# Side-chain changes at a minibinder's interface with a THAP4-like barrel

A loop tyrosine at the entrance to a beta strand marks this site on the target, a bacterial THAP4-like heme-binding beta-barrel domain-containing protein. A 74-residue minibinder pairs its third strand with that strand and lays its first helix against the neighbouring surface.

Target sequence: MEPVTKDYGLSLLPPFQCFMGQWEGLCKTFGLDGNFLEASAVHANIYWITPKIWHFHEHFENLYGYGEAVFHSDIKVTGKTCYAEDAQLKLHGTELIPYNYIFKVESTVSQSVIFNNHYFIDPNNRRIITHKLRDGESYIFQIQDFVRVA

Starting binder: MPISLSTLIFKLKDRKDFQPDATIELRFENGRVVIEMKTKPGNTFKLNPKFDPPLTEEEKEELKKVVEELRKRR

Predicted structure:
Amino acid sequence: MEPVTKDYGLSLLPPFQCFMGQWEGLCKTFGLDGNFLEASAVHANIYWITPKIWHFHEHFENLYGYGEAVFHSDIKVTGKTCYAEDAQLKLHGTELIPYNYIFKVESTVSQSVIFNNHYFIDPNNRRIITHKLRDGESYIFQIQDFVRVA
Amino acid sequence: MPISLSTLIFKLKDRKDFQPDATIELRFENGRVVIEMKTKPGNTFKLNPKFDPPLTEEEKEELKKVVEELRKRR
Repeated sequence: MEPVTKDYGLSLLPPFQCFMGQWEGLCKTFGLDGNFLEASAVHANIYWITPKIWHFHEHFENLYGYGEAVFHSDIKVTGKTCYAEDAQLKLHGTELIPYNYIFKVESTVSQSVIFNNHYFIDPNNRRIITHKLRDGESYIFQIQDFVRVA
Repeated sequence: MPISLSTLIFKLKDRKDFQPDATIELRFENGRVVIEMKTKPGNTFKLNPKFDPPLTEEEKEELKKVVEELRKRR
């Protein structure tokens, strides 16, 4: 029996398990013309609350000293998909293949959508490419690079 | 690198699109513009850039009008 864990040079893990841990990253934001807008340091803490619910906590600190943000949520998992919802936002996530995930965040009020594509370079390094649309038109791109620190 | 007023407004509109029920606080303090948006416990979004040169009164009024418009959106 061939070991499945060697098909992609990475260990095979249950869906979403690869995200768990503490991460430090850099988020760069760009406009449509490729013009750089800003960068932030990001600290993320991601862990299971139950076998079917995971939590993320993200802290952004603008590198130029003019801003910060904190976002957190509990996300329900079913198989290779996940979901979260509040009065304003719906989040759907899907494992496309091991170590490659897409998340869609939709406003329930506006015509705005975020797509986050997560790529694991290896178990300790991941990249997020973010694309935001308003009324079906792109208006912002982000690239985040994370290194696992715990 | 200092933020421009247009980038500040862009960030506010971007955040409001995804947190339309957020309360928005705006104040001007010793050359800083302080903006805080809150929607649920533990989520925060705060900007406090210092502008040099300071924003003109016209620019401050532009920002106040943007914030008032965002407060009215649901």

All structures here are predicted, and every change in binding is a computational model's assessment of them, not a measurement. Each candidate is made from, and compared with, the incumbent, the best design so far.

## The first helix and its flanking loops

The first candidate changes aspartate 17 to glutamine and lysine 46 to asparagine. Binder Asp17 forms a salt bridge with target Arg134 amid several serines, while binder Lys46 pairs backbones with target Glu68. Predicted binding is weaker. The backbone pairing survives, and glutamine hydrogen-bonds to target Ser112, Arg134 and Tyr139. The lost charge pair may be responsible, though neither mutation is tested alone.

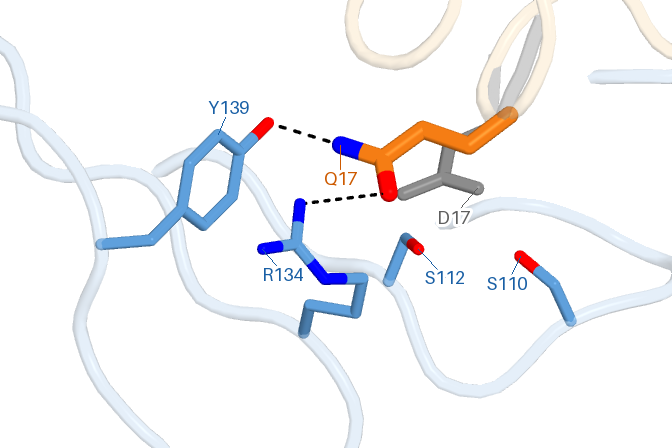
Aspartate 17 to glutamine, with the old side chain gray, the new one orange, and target Ser110, Ser112, Arg134 and Tyr139 blue. Here and below, any dashes link polar atoms that lie close in one sampled model; some don't hold up in repeat predictions, and the text doesn't count them.

Mutating proline 20 to histidine replaces a loop residue resting against target Gln88 and Val109. This is expected to reduce affinity. Histidine keeps both contacts and adds hydrogen bonds to target Ala87 and Thr108, so the cost may lie in losing proline's backbone restraint.

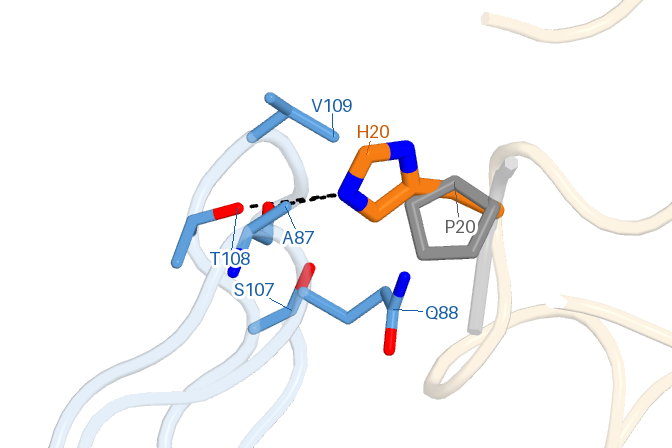
Proline 20 to histidine, beside target Ala87, Gln88, Thr108 and Val109.

Binder Phe18 nestles among target Leu89, Ser112, Val113 and Ile114. Changing phenylalanine 18 to leucine brings a large predicted loss. Leucine reaches only Leu89 and Ile114, and binder Asp17 loses its hold on target Ser112. The smaller side chain probably underfills this largely nonpolar patch.

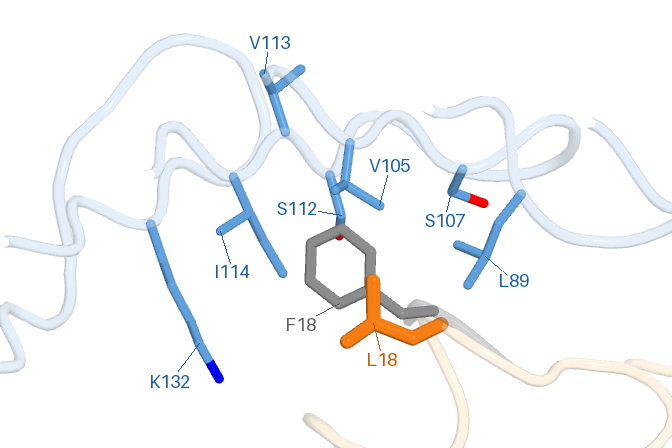
Phenylalanine 18 to leucine, among target Leu89, Ser112, Val113 and Ile114.

The next candidate combines aspartate 14 to isoleucine with phenylalanine 45 to valine. Binder Asp14 makes a salt bridge to target Lys132 and a hydrogen bond to target Tyr139; binder Phe45 only grazes target Glu68 and Ala69. Predicted binding is much weaker. Isoleucine still touches Tyr139 but loses both polar bonds, while valine meets target Ala69 and Phe71. Leaving Lys132 without its partner is a plausible cause, although the strand mutation may contribute.

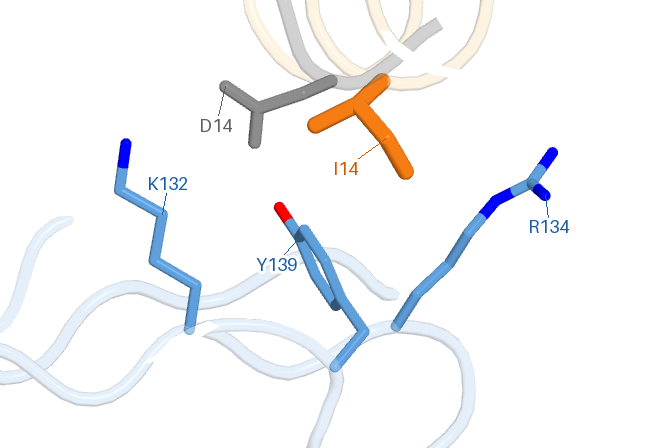
Aspartate 14 to isoleucine, near target Lys132, Arg134 and Tyr139.

Methionine 1 to glycine comes together with lysine 11 to histidine. Binder Met1 lies against target Phe36 and Tyr64, and binder Lys11 pairs with the charge of target Glu38. The result is a predicted loss. Glycine offers only a backbone hydrogen bond to Tyr64, and histidine scarcely reaches Glu38. Either the missing packing or the missing salt bridge could account for it.

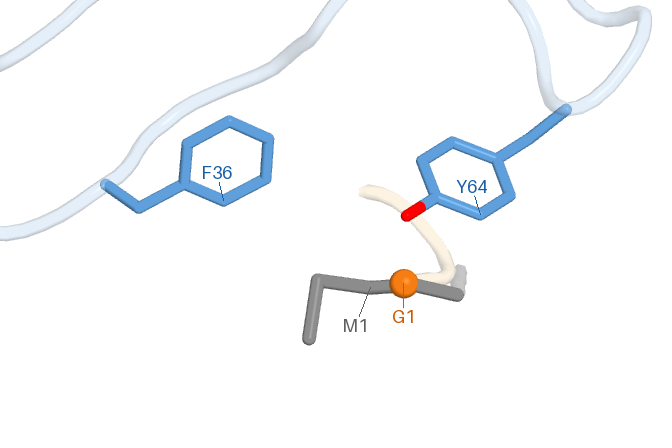
Methionine 1 to glycine, beside target Phe36 and Tyr64.

Proline 20 to alanine revisits the loop contact with target Gln88 and Val109. Predicted affinity falls. Alanine retains only Val109. Since both a larger and a smaller replacement fare worse, proline's ring probably helps shape this loop to the target.

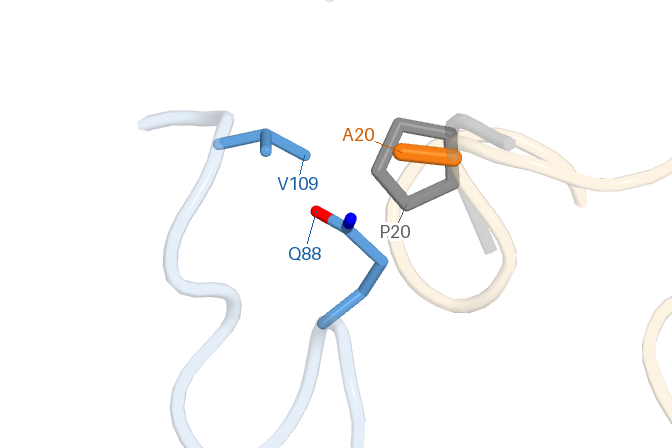
Proline 20 to alanine, beside target Gln88 and Val109.

Another candidate pairs methionine 1 to glycine with phenylalanine 10 to glutamate. The methionine covers target Phe36 and Tyr64, and the phenylalanine contacts target Leu37, Tyr139 and Ile140. Together the mutations are expected to reduce affinity. Glutamate gains a salt bridge to target Arg134 but gives up Leu37 and Ile140, and glycine again loses the aromatic contacts. One new charge pair apparently cannot repay the nonpolar packing lost across the two positions.

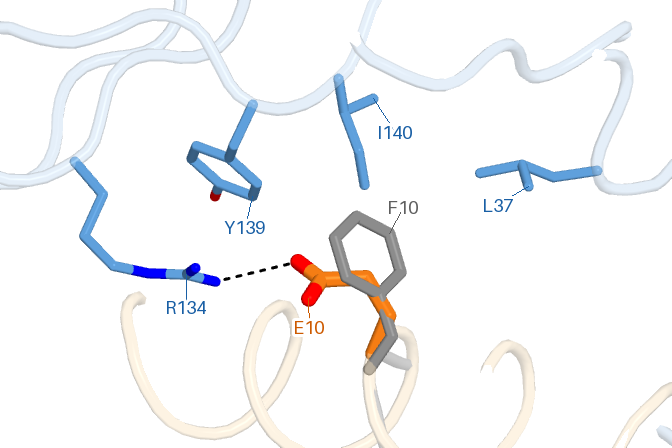
Phenylalanine 10 to glutamate, among target Leu37, Arg134, Tyr139 and Ile140.

## The loops around the paired strand

Binder Pro41 holds target His72 through a backbone hydrogen bond alone. Mutating proline 41 to lysine is expected to enhance affinity, and this candidate replaces the starting design as the incumbent. Lysine keeps that bond, adds another to the His72 backbone, lies along His72 and forms a salt bridge with target Asp86. Its length and positive charge seem to engage an acid that proline cannot.

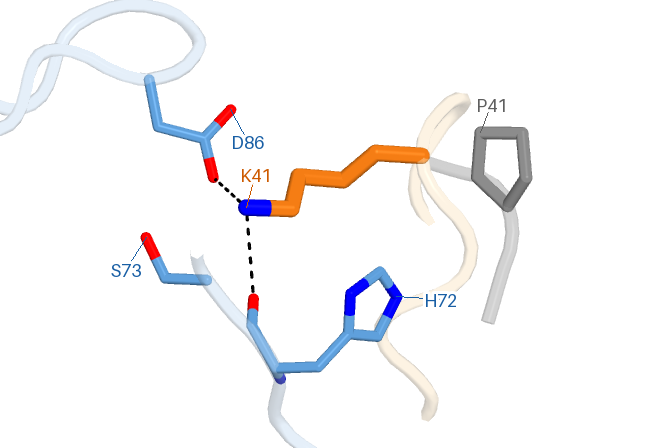
Proline 41 to lysine, near target His72, Ser73 and Asp86.

Beyond the strand's other end, proline 49 to aspartate alters a residue that leans on target Tyr66. The predicted loss is large. Aspartate still touches Tyr66, so the contacts do not explain the result. A carboxylate may suit the aromatic surface less well than a rigid, nonpolar ring does.

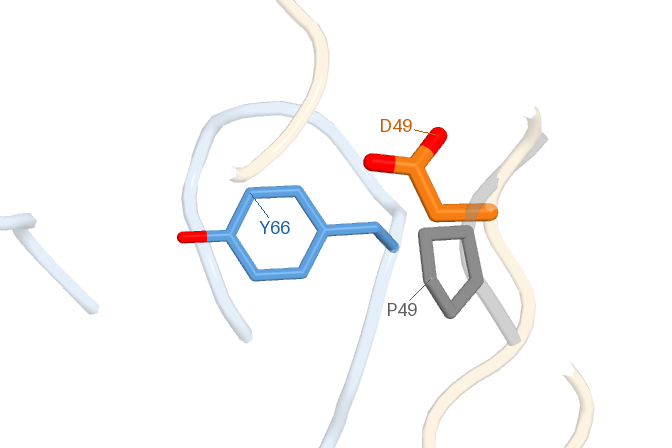
Proline 49 to aspartate, beside target Tyr66.

## The helix face and the strand edge

Arginine 15 to alanine shortens a helix side chain that rests on target Phe71. Predicted binding is essentially unchanged, and the incumbent stays. Alanine makes no lasting target contact, which suggests that the arginine contributes little on balance.

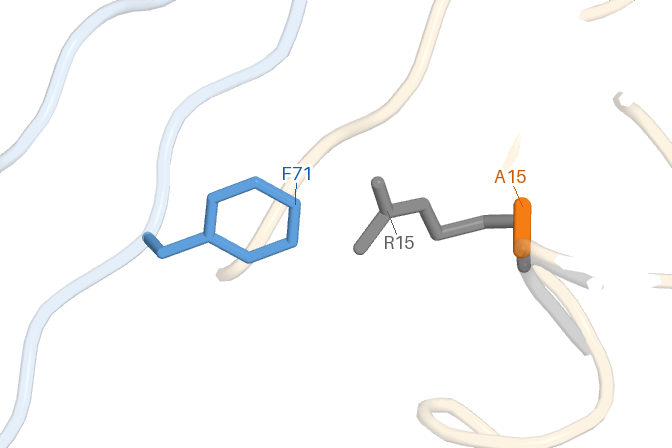
Arginine 15 to alanine, near target Phe71.

One helical turn away, lysine 11 to arginine exchanges the salt-bridge partner of target Glu38. A predicted gain follows, and the mutation is carried forward. The bridge persists, while binder Phe10 and Asp14 pick up packing against target Leu37 and Ile140, respectively. Arginine's longer reach and broader charged group may let the helix settle more closely.

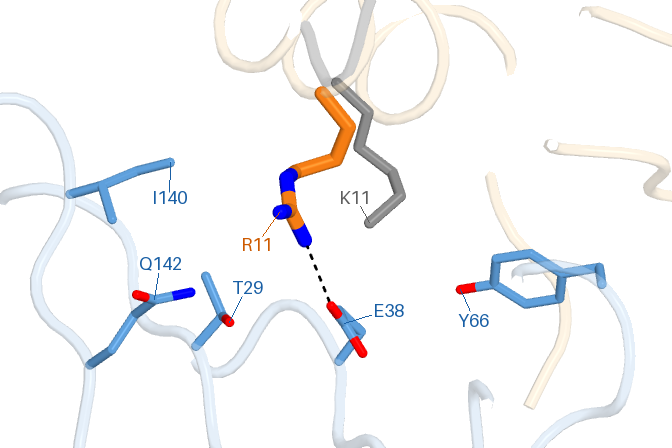
Lysine 11 to arginine, near target Thr29, Glu38, Tyr66 and Ile140.

Lysine 41 to glutamine and proline 49 to isoleucine are tried together. The lysine engages target His72 and Asp86, and the proline touches target Tyr66. Predicted binding weakens. Glutamine keeps only the backbone bond to His72, while isoleucine still meets Tyr66. This fits a useful role for the Asp86 salt bridge, though removing the proline may also matter.

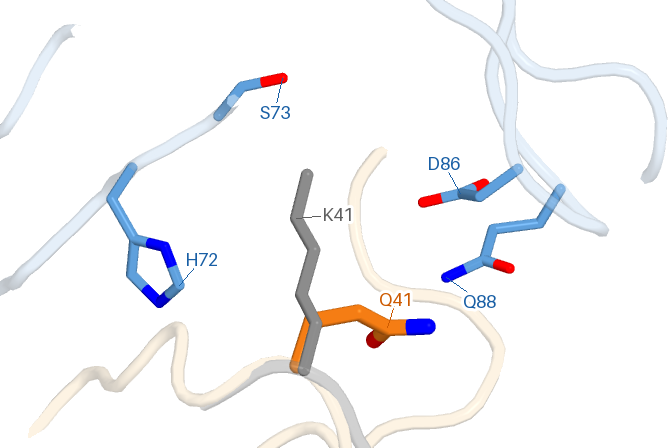
Lysine 41 to glutamine, near target His72, Ser73, Asp86 and Gln88.

The next candidate changes arginine 15 to lysine and glutamine 19 to methionine. Both original residues touch target Phe71, and the arginine also sits near the like charge of target Lys132. Predicted binding is stronger, so both mutations join the incumbent. Methionine lies against Phe71, while lysine leaves that ring but remains near Lys132. Methionine's nonpolar side chain plausibly suits the ring better than an amide, but its share of the gain is not isolated.

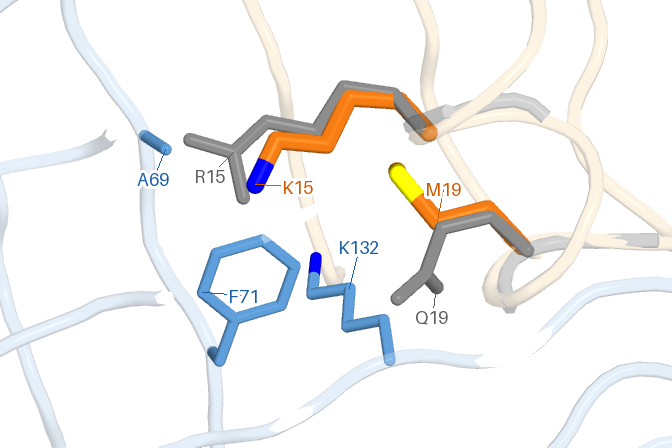
Arginine 15 to lysine and glutamine 19 to methionine, near target Ala69, Phe71 and Lys132.

On the paired strand, leucine 47 to lysine replaces a side chain in contact with target Tyr66. Expected affinity holds about level, and the mutation is not kept. Lysine preserves that contact and adds a salt bridge to target Glu38, but binder Lys41 loses some contact with target His72. These effects may cancel.

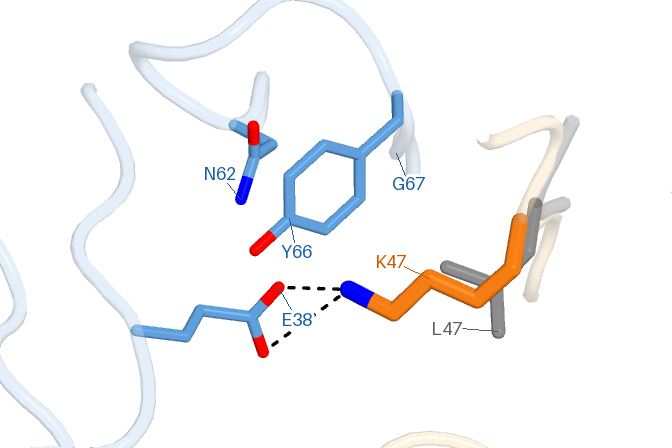
Leucine 47 to lysine, near target Glu38, Asn62, Tyr66 and Gly67.

## The chain ends and the helix flank

Isoleucine 3 to arginine is combined with lysine 15 to tyrosine. Binder Ile3 sits against target Tyr66, and binder Lys15 lies near target Lys132. The pair yields a predicted loss. Tyrosine reaches target Phe71, but arginine finds no stable partner, and binder Met1 shifts from target Phe36 and Tyr64 to Tyr66. Disturbed packing at the binder's N terminus is a likely cause, though the two mutations cannot be separated.

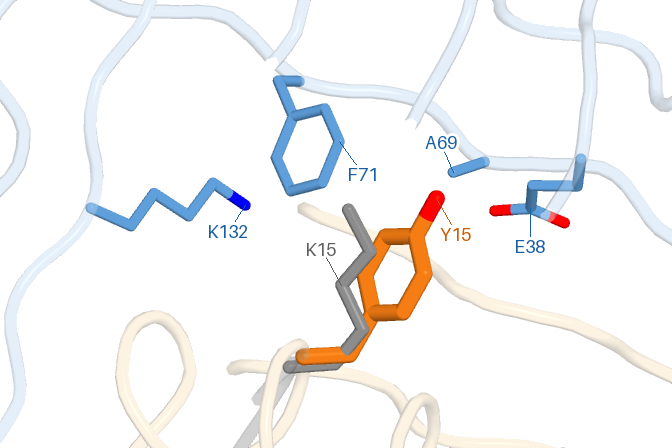
Lysine 15 to tyrosine, near target Glu38, Ala69, Phe71 and Lys132.

Arginine 73 to lysine affects a loop residue with no persistent target contact. Predicted binding stays about the same, and the incumbent is retained. Lysine is equally unengaged, which probably explains the indifference.

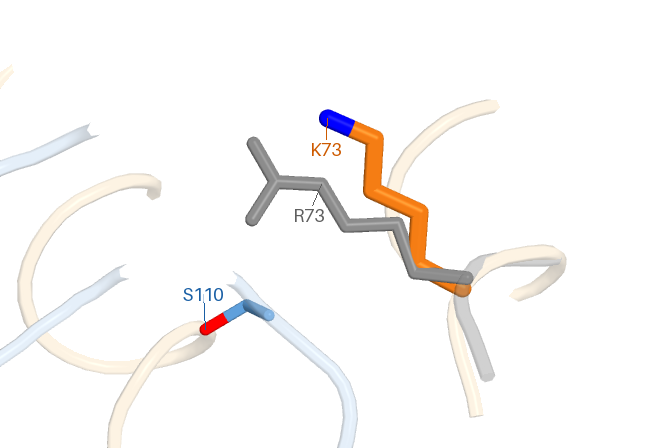
Arginine 73 to lysine, shown with target Ser110.

## The whole interface

The best design overall carries lysine 11 to arginine, arginine 15 to lysine, glutamine 19 to methionine and proline 41 to lysine. Its predicted binding is much stronger than that of the starting binder, and its interface is modelled with confidence.

Final binder: MPISLSTLIFRLKDKKDFMPDATIELRFENGRVVIEMKTKKGNTFKLNPKFDPPLTEEEKEELKKVVEELRKRR

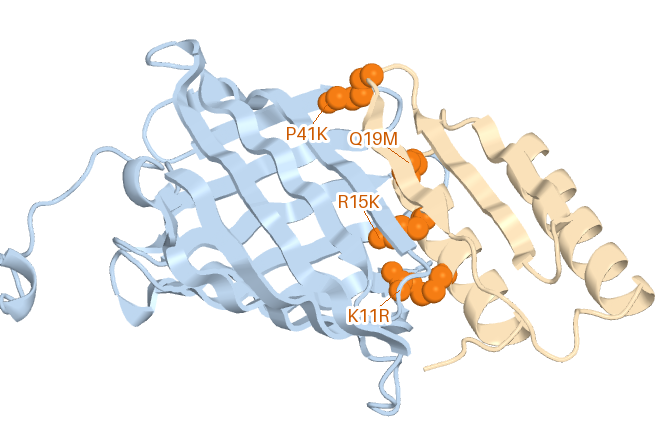
The final complex, with the target pale blue, the binder pale orange, and side chains that differ from the start as orange spheres.

The predictions favor a binder that pairs its backbone with target Tyr66, Glu68 and Val70 and covers the nearby nonpolar surfaces. That means a full aromatic ring at binder position 18 and prolines at 20 and 49. Combined mutations suggest, less firmly, hydrophobic side chains at 1, 3, 10 and 19.

They also favor matched charges: arginine at binder position 11 for target Glu38, lysine at 41 for target Asp86, and probably aspartates at 14 and 17 for target Lys132 and Arg134. Binder positions 15, 47 and 73 tolerate some variation. The changes to avoid are shrinking binder Phe18, replacing the prolines at 20 and 49, and trading established packing or salt bridges for new polar contacts, which do not by themselves ensure stronger predicted binding.